The target is a Listeria protein containing a DUF1510 domain, and the sequence used here may represent just one domain of it. The site in question brings together the end of a helix, the loop that follows it, some neighbouring strands and the start of the chain.

Target sequence: MIPTEQKGDHINSYEMDSQDWSEKVAAFSEATGIDKGDMTVWYVGRGENPATQSVGTISTKEDPDKAYRIYITWKDGSGWQPTKVEELKSNDKKN

The binder is a nanobody of 113 residues, whose three variable loops are called CDR1, CDR2 and CDR3.

Starting sequence: DVQLQASGGGSVQAGGSLRLSCVASQNISSLFNIGWYRQVPGSQRERVALITVVKIKYAGSVEGRFTISRDNAKNSIYLQMNNLKPEDSAVYYCRALTGGVYWGQGTQVTVSS

Folding the sequences together gives this model.
Amino acid sequence: MIPTEQKGDHINSYEMDSQDWSEKVAAFSEATGIDKGDMTVWYVGRGENPATQSVGTISTKEDPDKAYRIYITWKDGSGWQPTKVEELKSNDKKN
Amino acid sequence: DVQLQASGGGSVQAGGSLRLSCVASQNISSLFNIGWYRQVPGSQRERVALITVVKIKYAGSVEGRFTISRDNAKNSIYLQMNNLKPEDSAVYYCRALTGGVYWGQGTQVTVSS
Repeated sequence: MIPTEQKGDHINSYEMDSQDWSEKVAAFSEATGIDKGDMTVWYVGRGENPATQSVGTISTKEDPDKAYRIYITWKDGSGWQPTKVEELKSNDKKN
Repeated sequence: DVQLQASGGGSVQAGGSLRLSCVASQNISSLFNIGWYRQVPGSQRERVALITVVKIKYAGSVEGRFTISRDNAKNSIYLQMNNLKPEDSAVYYCRALTGGVYWGQGTQVTVSS
């Protein structure tokens, strides 16, 4: 788990330049073993609890058809924590 | 919750080998980030070897000497440690990531010069 550097009340942000976005991507990297430099992020969106949960779809850059879905949950003091990883049969976010 | 029990530590001479085992309380095939960390007193735990859905990752200092593996039928992961060096002396912990972070109890490895 990559600890958070965020302070204060957490706001779940999908802005790609935000610290929250960067910490989500770091959580996807830890959960799957795909390094950030080798990763394509196809989708990041809300989970079942939109304030604290997000879902990403990612692949390696070398194999965009082999995608993974990562479910992450925000935990105060600990940051984004991966809770589930699915290997997809196809990349439903490609194109 | 996942319970993890690590074992297999001990004392060996430099150049020797040890095999660590970690047994999980539930089906290990559902764990998507599992592996071994180690800690010397006064330092943070450092990642040693990790099995992820994409690849196996090793710390540079152990690559080529340590091998991590899993046996889903026994709900176990292993760390085969060859060509041990005094700097490998540490408490070794297994760790799993699935809906939370879960740590095993440590097992001491001591390598004498």

Residues are numbered sequentially along each chain, not by an antibody convention, and every mutation is in the binder. All structures and effects described here are predictions from a structural model, unverified by experiment. Each design is made from, and compared with, the best one so far, called the reference. At the outset this is the starting nanobody, which the model cannot place on the target with confidence.

The first design carries V54L, lengthening a nonpolar side chain in CDR2 that has no assignable partner. The binder with V54L is predicted to roughly match the reference, which stays in place. Its position on the target is still uncertain, so the result says only that an added methylene makes little difference in this background.

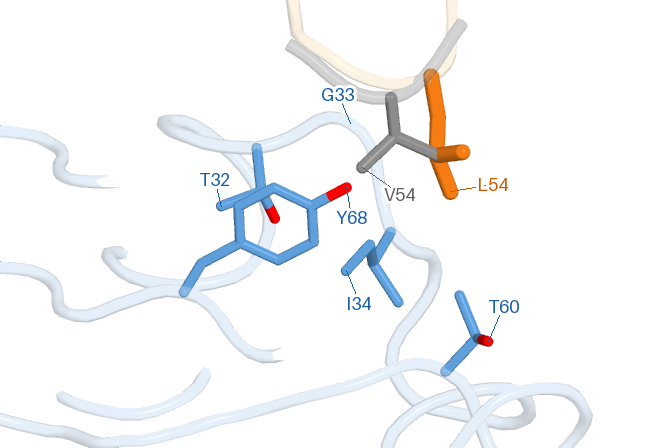
V54L near target Thr32, Ile34 and Tyr68, with the old side chain in gray, the new one in orange and target residues in blue. Only one of the repeated predictions is pictured each time, with dashes for its possible hydrogen bonds; the description keeps to bonds found in a majority of the models.

N33E replaces a neutral amide in CDR1 with a longer, negatively charged side chain. The contacts of binder Asn33 are undefined at this stage. Predicted binding deteriorates, and with neither sequence settling into a dependable arrangement, no specific interaction accounts for the loss.

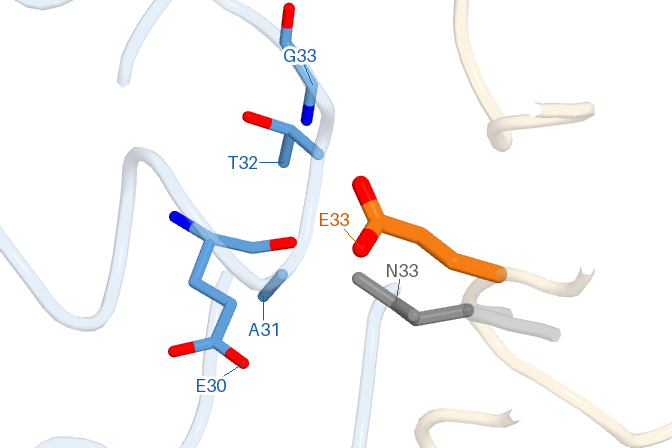
N33E beside target residues Glu30 to Gly33.

One position earlier, F32D exchanges the aromatic ring of binder Phe32, also without known partners, for a small carboxylate. The change is computed to be destabilizing for binding. The complex remains ill defined, though in general aspartate offers far less nonpolar surface than phenylalanine and is costly to remove from water.

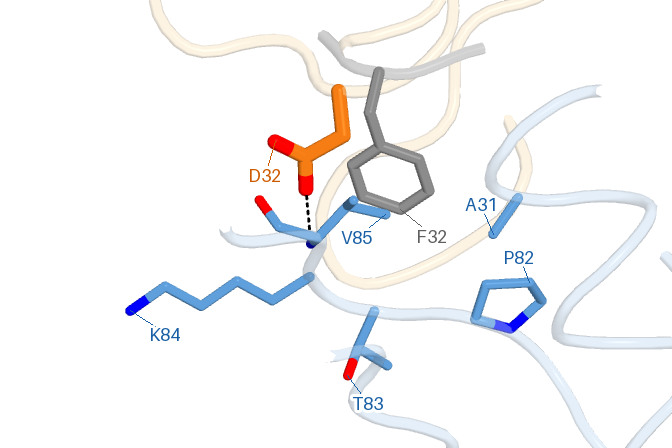
F32D with target Ala31 and Pro82 to Val85.

In CDR3, L97Y puts a phenol ring in place of a leucine whose contacts are likewise unresolved. This binder is expected to underperform the reference. The larger side chain brings no convincing docking, and the reason for the decline cannot be read from the structure.

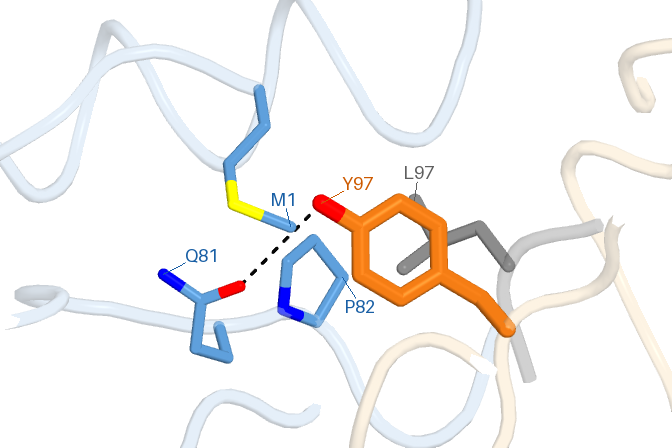
L97Y near target Met1, Gln81 and Pro82.

The next design combines N33E with T52S, which removes a methyl group in CDR2. Neither original residue has an established partner. Modelled binding weakens, and the placement is again unreliable. Since N33E is unfavorable alone, the serine evidently fails to rescue it, but its own effect remains unknown.

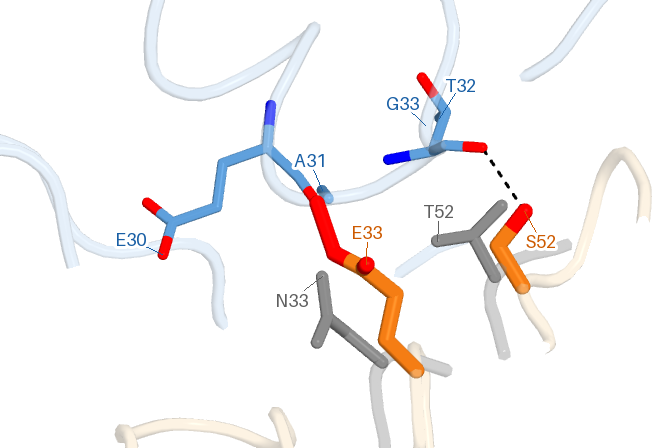
T52S and N33E alongside target Glu30 to Gly33.

L50F and V101E enter together, giving CDR2 an aromatic ring and CDR3 a negative charge in place of two aliphatic residues with no defined contacts. The pair is predicted to be strongly stabilizing for binding, and this design becomes the reference. The nanobody now adopts a recognizable position, with its Phe50 against target Gly33 and its Glu101 against target Met1. Glycine has no side chain and leaves backbone exposed, which may suit a flat ring. The gain belongs to the pair, however, since neither mutation is tested alone.

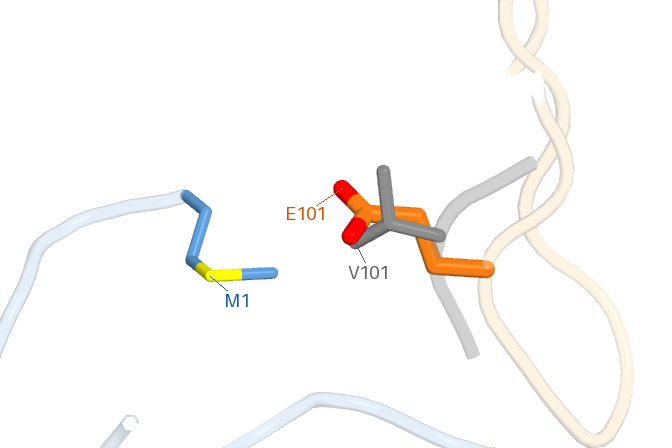
V101E next to target Met1.

In this arrangement, binder Val54 rests against target Thr32, Ile34 and Tyr68. V54S substitutes a small polar side chain. The resulting binder is predicted to fall far short of the reference, and it loses its defined place on the target. The three target residues offer methyl groups and an aromatic ring, a surface that serine probably covers poorly. The earlier tolerance of leucine fits a need for nonpolar character, although it comes from a background with no settled interface.

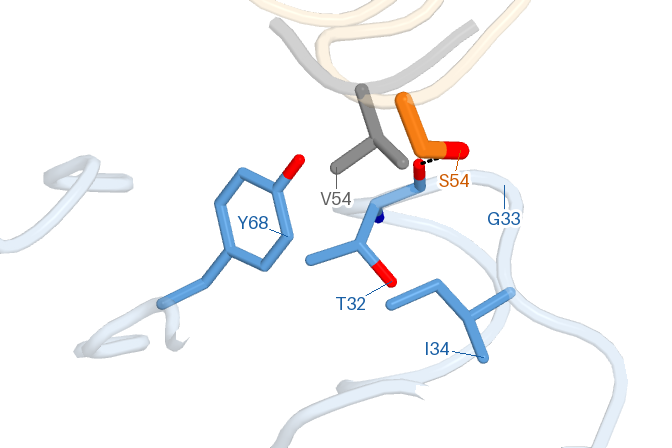
V54S with target Thr32, Gly33, Ile34 and Tyr68.

Binder Thr52 lies against target Thr32 and forms a hydrogen bond to its backbone. T52E introduces a longer, charged side chain here. Computed binding deteriorates sharply, and no reliable complex emerges. A backbone partner sets tight limits on distance and direction, and glutamate probably overshoots them, while also lacking threonine's ability to donate a hydrogen bond.

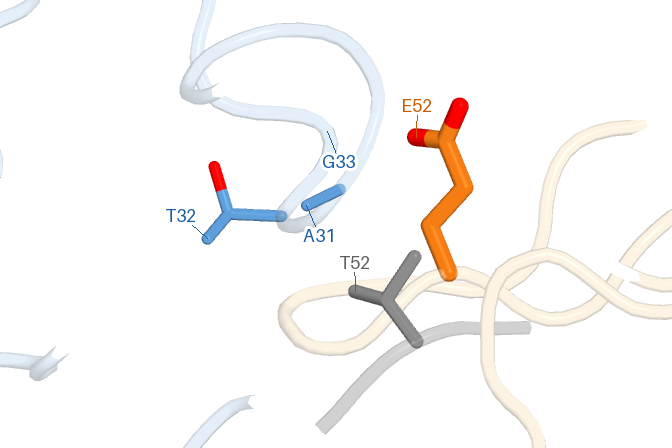
T52E beside target Ala31, Thr32 and Gly33.

T52N replaces the same threonine, with its hold on target Thr32, by a neutral amide. This too is modelled as strongly destabilizing, and the docking becomes uncertain. Asparagine is uncharged and can donate hydrogen bonds, so neither property is sufficient. The position seems to depend on threonine's compact shape and the exact placement of its hydroxyl.

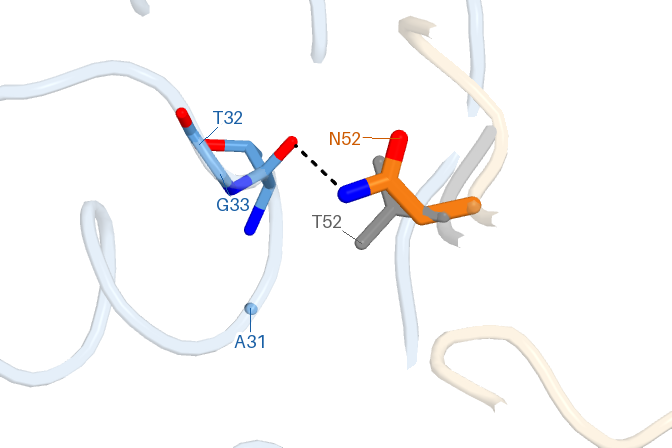
T52N beside target Ala31, Thr32 and Gly33.

The following design pairs F32M with K57R. Binder Phe32 spans target Ala31 and the strand from Pro82 to Val85, while binder Lys57 forms a salt bridge with target Asp35. The double mutant is predicted to underperform the reference. Its methionine keeps the strand contacts but loses Ala31, and its arginine keeps the salt bridge and adds a hydrogen bond to the backbone of target Gly33. Elsewhere, binder Leu97 settles against target Glu30, and the backbone of binder Gly99 hydrogen-bonds to target Lys75 and the Pro82 backbone. The lost ring may outweigh these additions, but the two mutations cannot be judged separately.

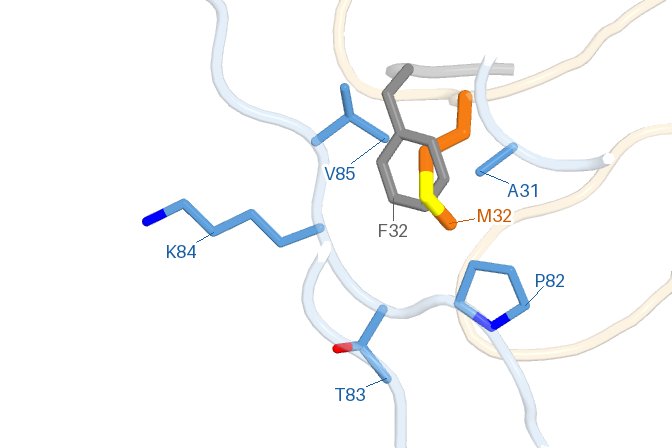
F32M with target Ala31 and Pro82 to Val85.

F32W enlarges the binder ring that lies between target Ala31 and the Pro82 to Val85 strand. Predicted binding drops steeply, and the model can no longer position the nanobody with assurance. The indole may be too bulky for the space. Taken with the aspartate and methionine designs, this suggests a site suited to a nonpolar ring of phenylalanine's size.

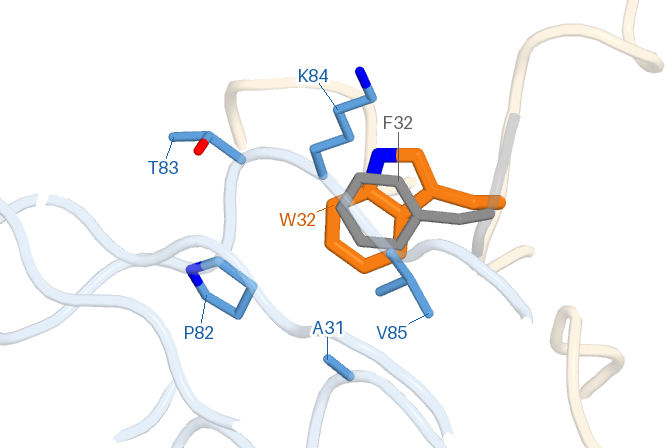
F32W with target Ala31 and Pro82 to Val85.

Binder Thr98, in CDR3, only grazes target Thr83. T98S removes its methyl group and keeps the hydroxyl. The mutation is computed to be stabilizing for binding and is carried into a new reference. Ser98 brushes target Pro82, Thr83 and Lys84, all lightly. An unbranched side chain may let the loop lie more comfortably along the strand, though contacts this faint do not establish the cause.

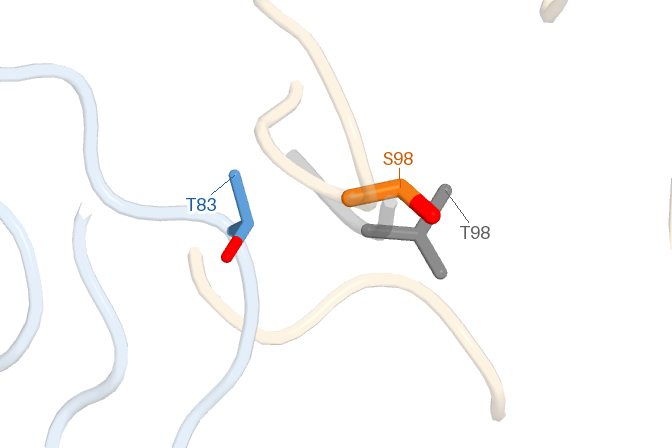
T98S near target Thr83.

K55Q and R95K alter two basic residues at once. Binder Lys55 leans on target Gly33, and binder Arg95 forms a salt bridge with target Glu30. The binder carrying both is expected to bind less well than the reference. Gln55 makes a hydrogen bond to the Gly33 backbone and Lys95 retains the salt bridge, so the contacts show no obvious defect. Less positive charge near an acidic surface, or the loss of arginine's broad guanidinium group, could each contribute.

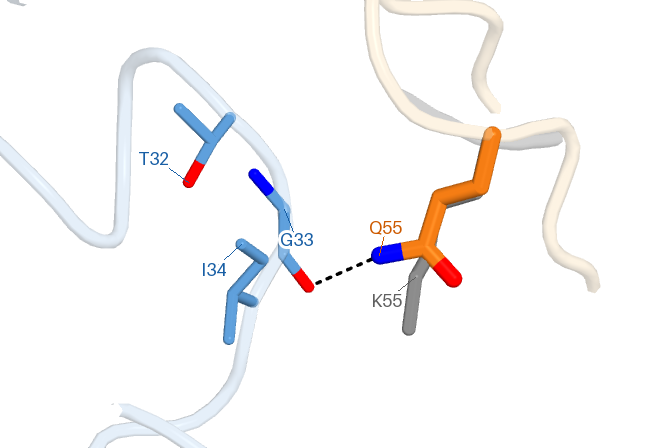
K55Q with target Thr32, Gly33 and Ile34.

G100R adds a long, basic side chain at a CDR3 glycine that has no persistent contact with the target. Modelled binding declines. The arginine finds no lasting partner either, although binder Leu97 closes on target Glu30 and the Gly99 backbone gains hydrogen bonds to target Lys75 and the Pro82 backbone. The same contacts accompany the loss with F32M and K57R, so they are no sure sign of improvement. Glycine may permit a loop shape that arginine disfavors.

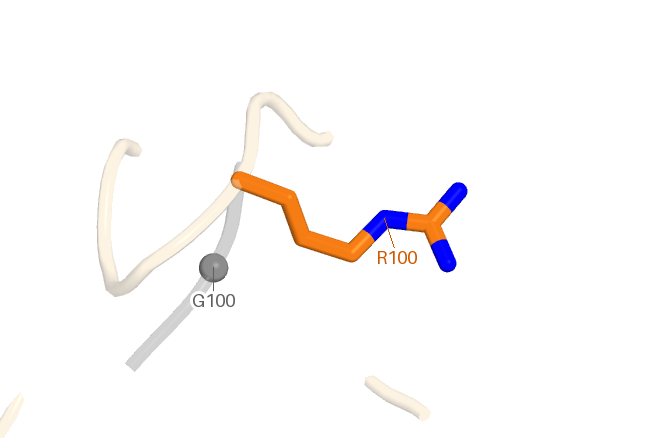
G100R, with no target residue close enough to be drawn.

R95P places a proline where binder Arg95 pairs with target Glu30. The change is predicted to be severely destabilizing, and the complex loses definition. Proline cannot form the salt bridge, and it also removes a backbone NH and constrains the chain at the base of CDR3. Both the missing charge and a distorted loop are plausible causes.

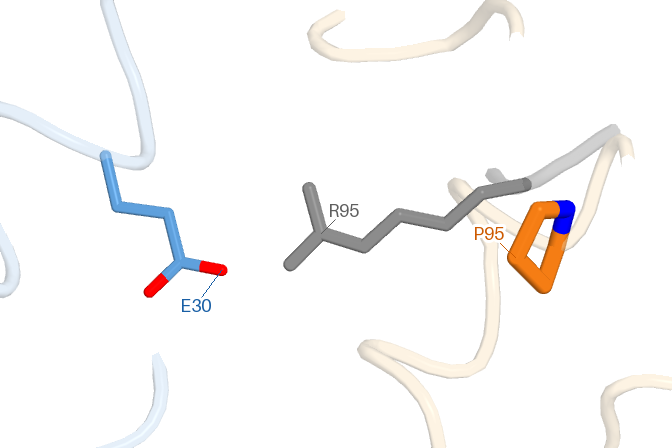
R95P near target Glu30, with the variant laid onto the earlier design's pose.

V54R brings a long, charged side chain to the spot where the binder's valine meets target Thr32, Ile34 and Tyr68. This binder is computed to be much weaker than the reference and has no dependable docking. That patch offers no acid to compensate a buried guanidinium. Serine and arginine differ greatly in size yet fare similarly, which points to polarity as their shared liability.

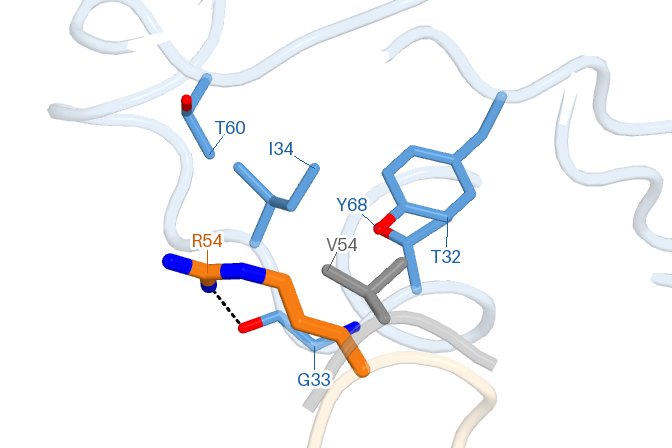
V54R with target Thr32, Ile34, Thr60 and Tyr68.

The adjacent binder residue, Val53, sits against target Val85. With V53P, predicted binding deteriorates. Pro53 still reaches Val85, so the contacts alone do not explain the result. The ring may restrict the CDR2 backbone in a way that shifts its neighbours Thr52 and Val54.

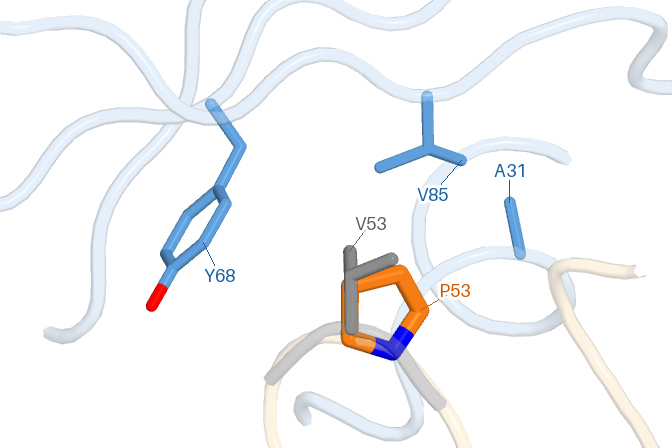
V53P with target Ala31, Tyr68 and Val85.

L97V and S98D change consecutive CDR3 residues. Binder Leu97 makes glancing contact with target Glu30 and Pro82, and binder Ser98 with target Pro82 to Lys84. Together the mutations are modelled as strongly destabilizing, leaving the nanobody without a clear position. A branched valine could reshape the loop, or the aspartate could be poorly solvated against the strand, but this design cannot distinguish the two.

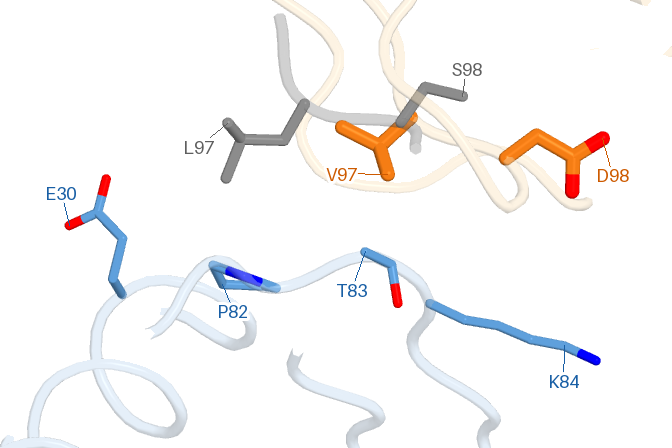
L97V and S98D with target Glu30, Pro82, Thr83 and Lys84.

G99D gives an acidic side chain to a CDR3 glycine that just skims target Thr83. The binder with G99D is predicted to outbind the reference and takes its place. Asp99 still touches Thr83 only lightly, so no new contact explains the gain. A less flexible loop, or distant attraction to the target's lysines, is possible but unproven.

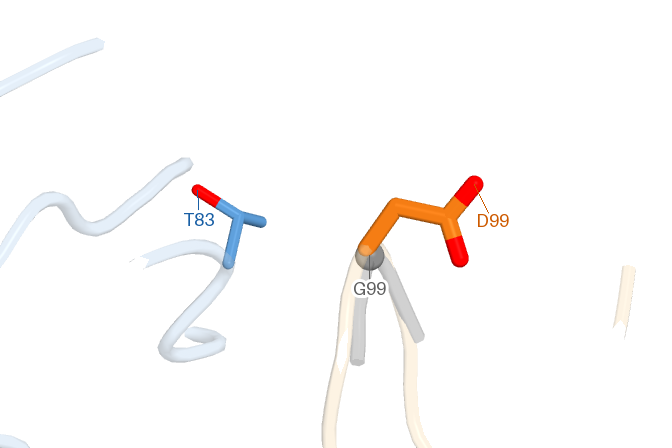
G99D near target Thr83.

This design is the best of the series, carrying L50F, T98S, G99D and V101E. Its predicted binding is far better than that of the starting nanobody, although the modelled interface is only moderately certain.

Final sequence: DVQLQASGGGSVQAGGSLRLSCVASQNISSLFNIGWYRQVPGSQRERVAFITVVKIKYAGSVEGRFTISRDNAKNSIYLQMNNLKPEDSAVYYCRALSDGEYWGQGTQVTVSS

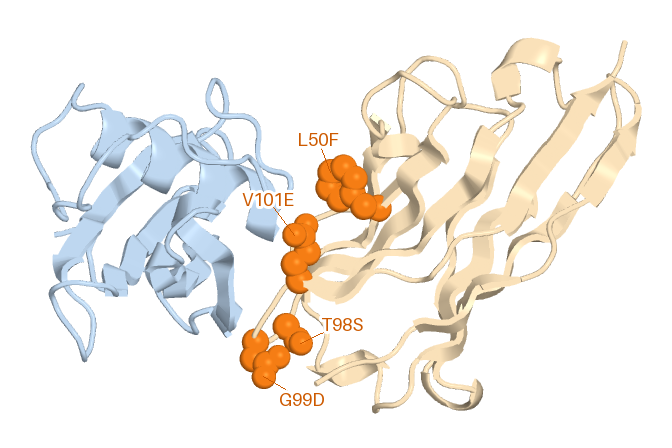
The whole final complex, with the target in pale blue, the binder in pale orange and the side chains that differ from the start as orange spheres.

The predictions favor a binder that wraps the target's helix end and loop, from Glu30 to Asp35, while covering the adjoining strands. The nonpolar part of the interface calls for closely fitted side chains: binder Phe32 across Ala31 and Pro82 to Val85, Val53 against Tyr68 and Val85, and Val54 against Thr32, Ile34 and Tyr68. Binder Phe50 and Lys55 lie over target Gly33. Compact polar residues suit the exposed backbone, with binder Thr52 hydrogen-bonding to that of Thr32 and binder Asn33 to that of Glu30. The target's acids, Glu30 and Asp35, are met by the positive charges of binder Arg95 and Lys57.

In CDR3, the model prefers serine at 98, aspartate at 99 and glycine at 100, though their contacts say little about why. Binder Glu101 rests on target Met1 and hydrogen-bonds to its backbone, but it also lies near the like charge of target Glu30, and its benefit is seen only together with Phe50. The predictions argue against polar side chains at binder position 54, longer ones at 52, an acid or a larger ring at 32, and proline at 53 or 95. They also argue against an acid at 33, which would probably sit close to target Glu30. Across these designs, added hydrogen bonds are a poorer guide than preserving the fit of the residues that already meet the target.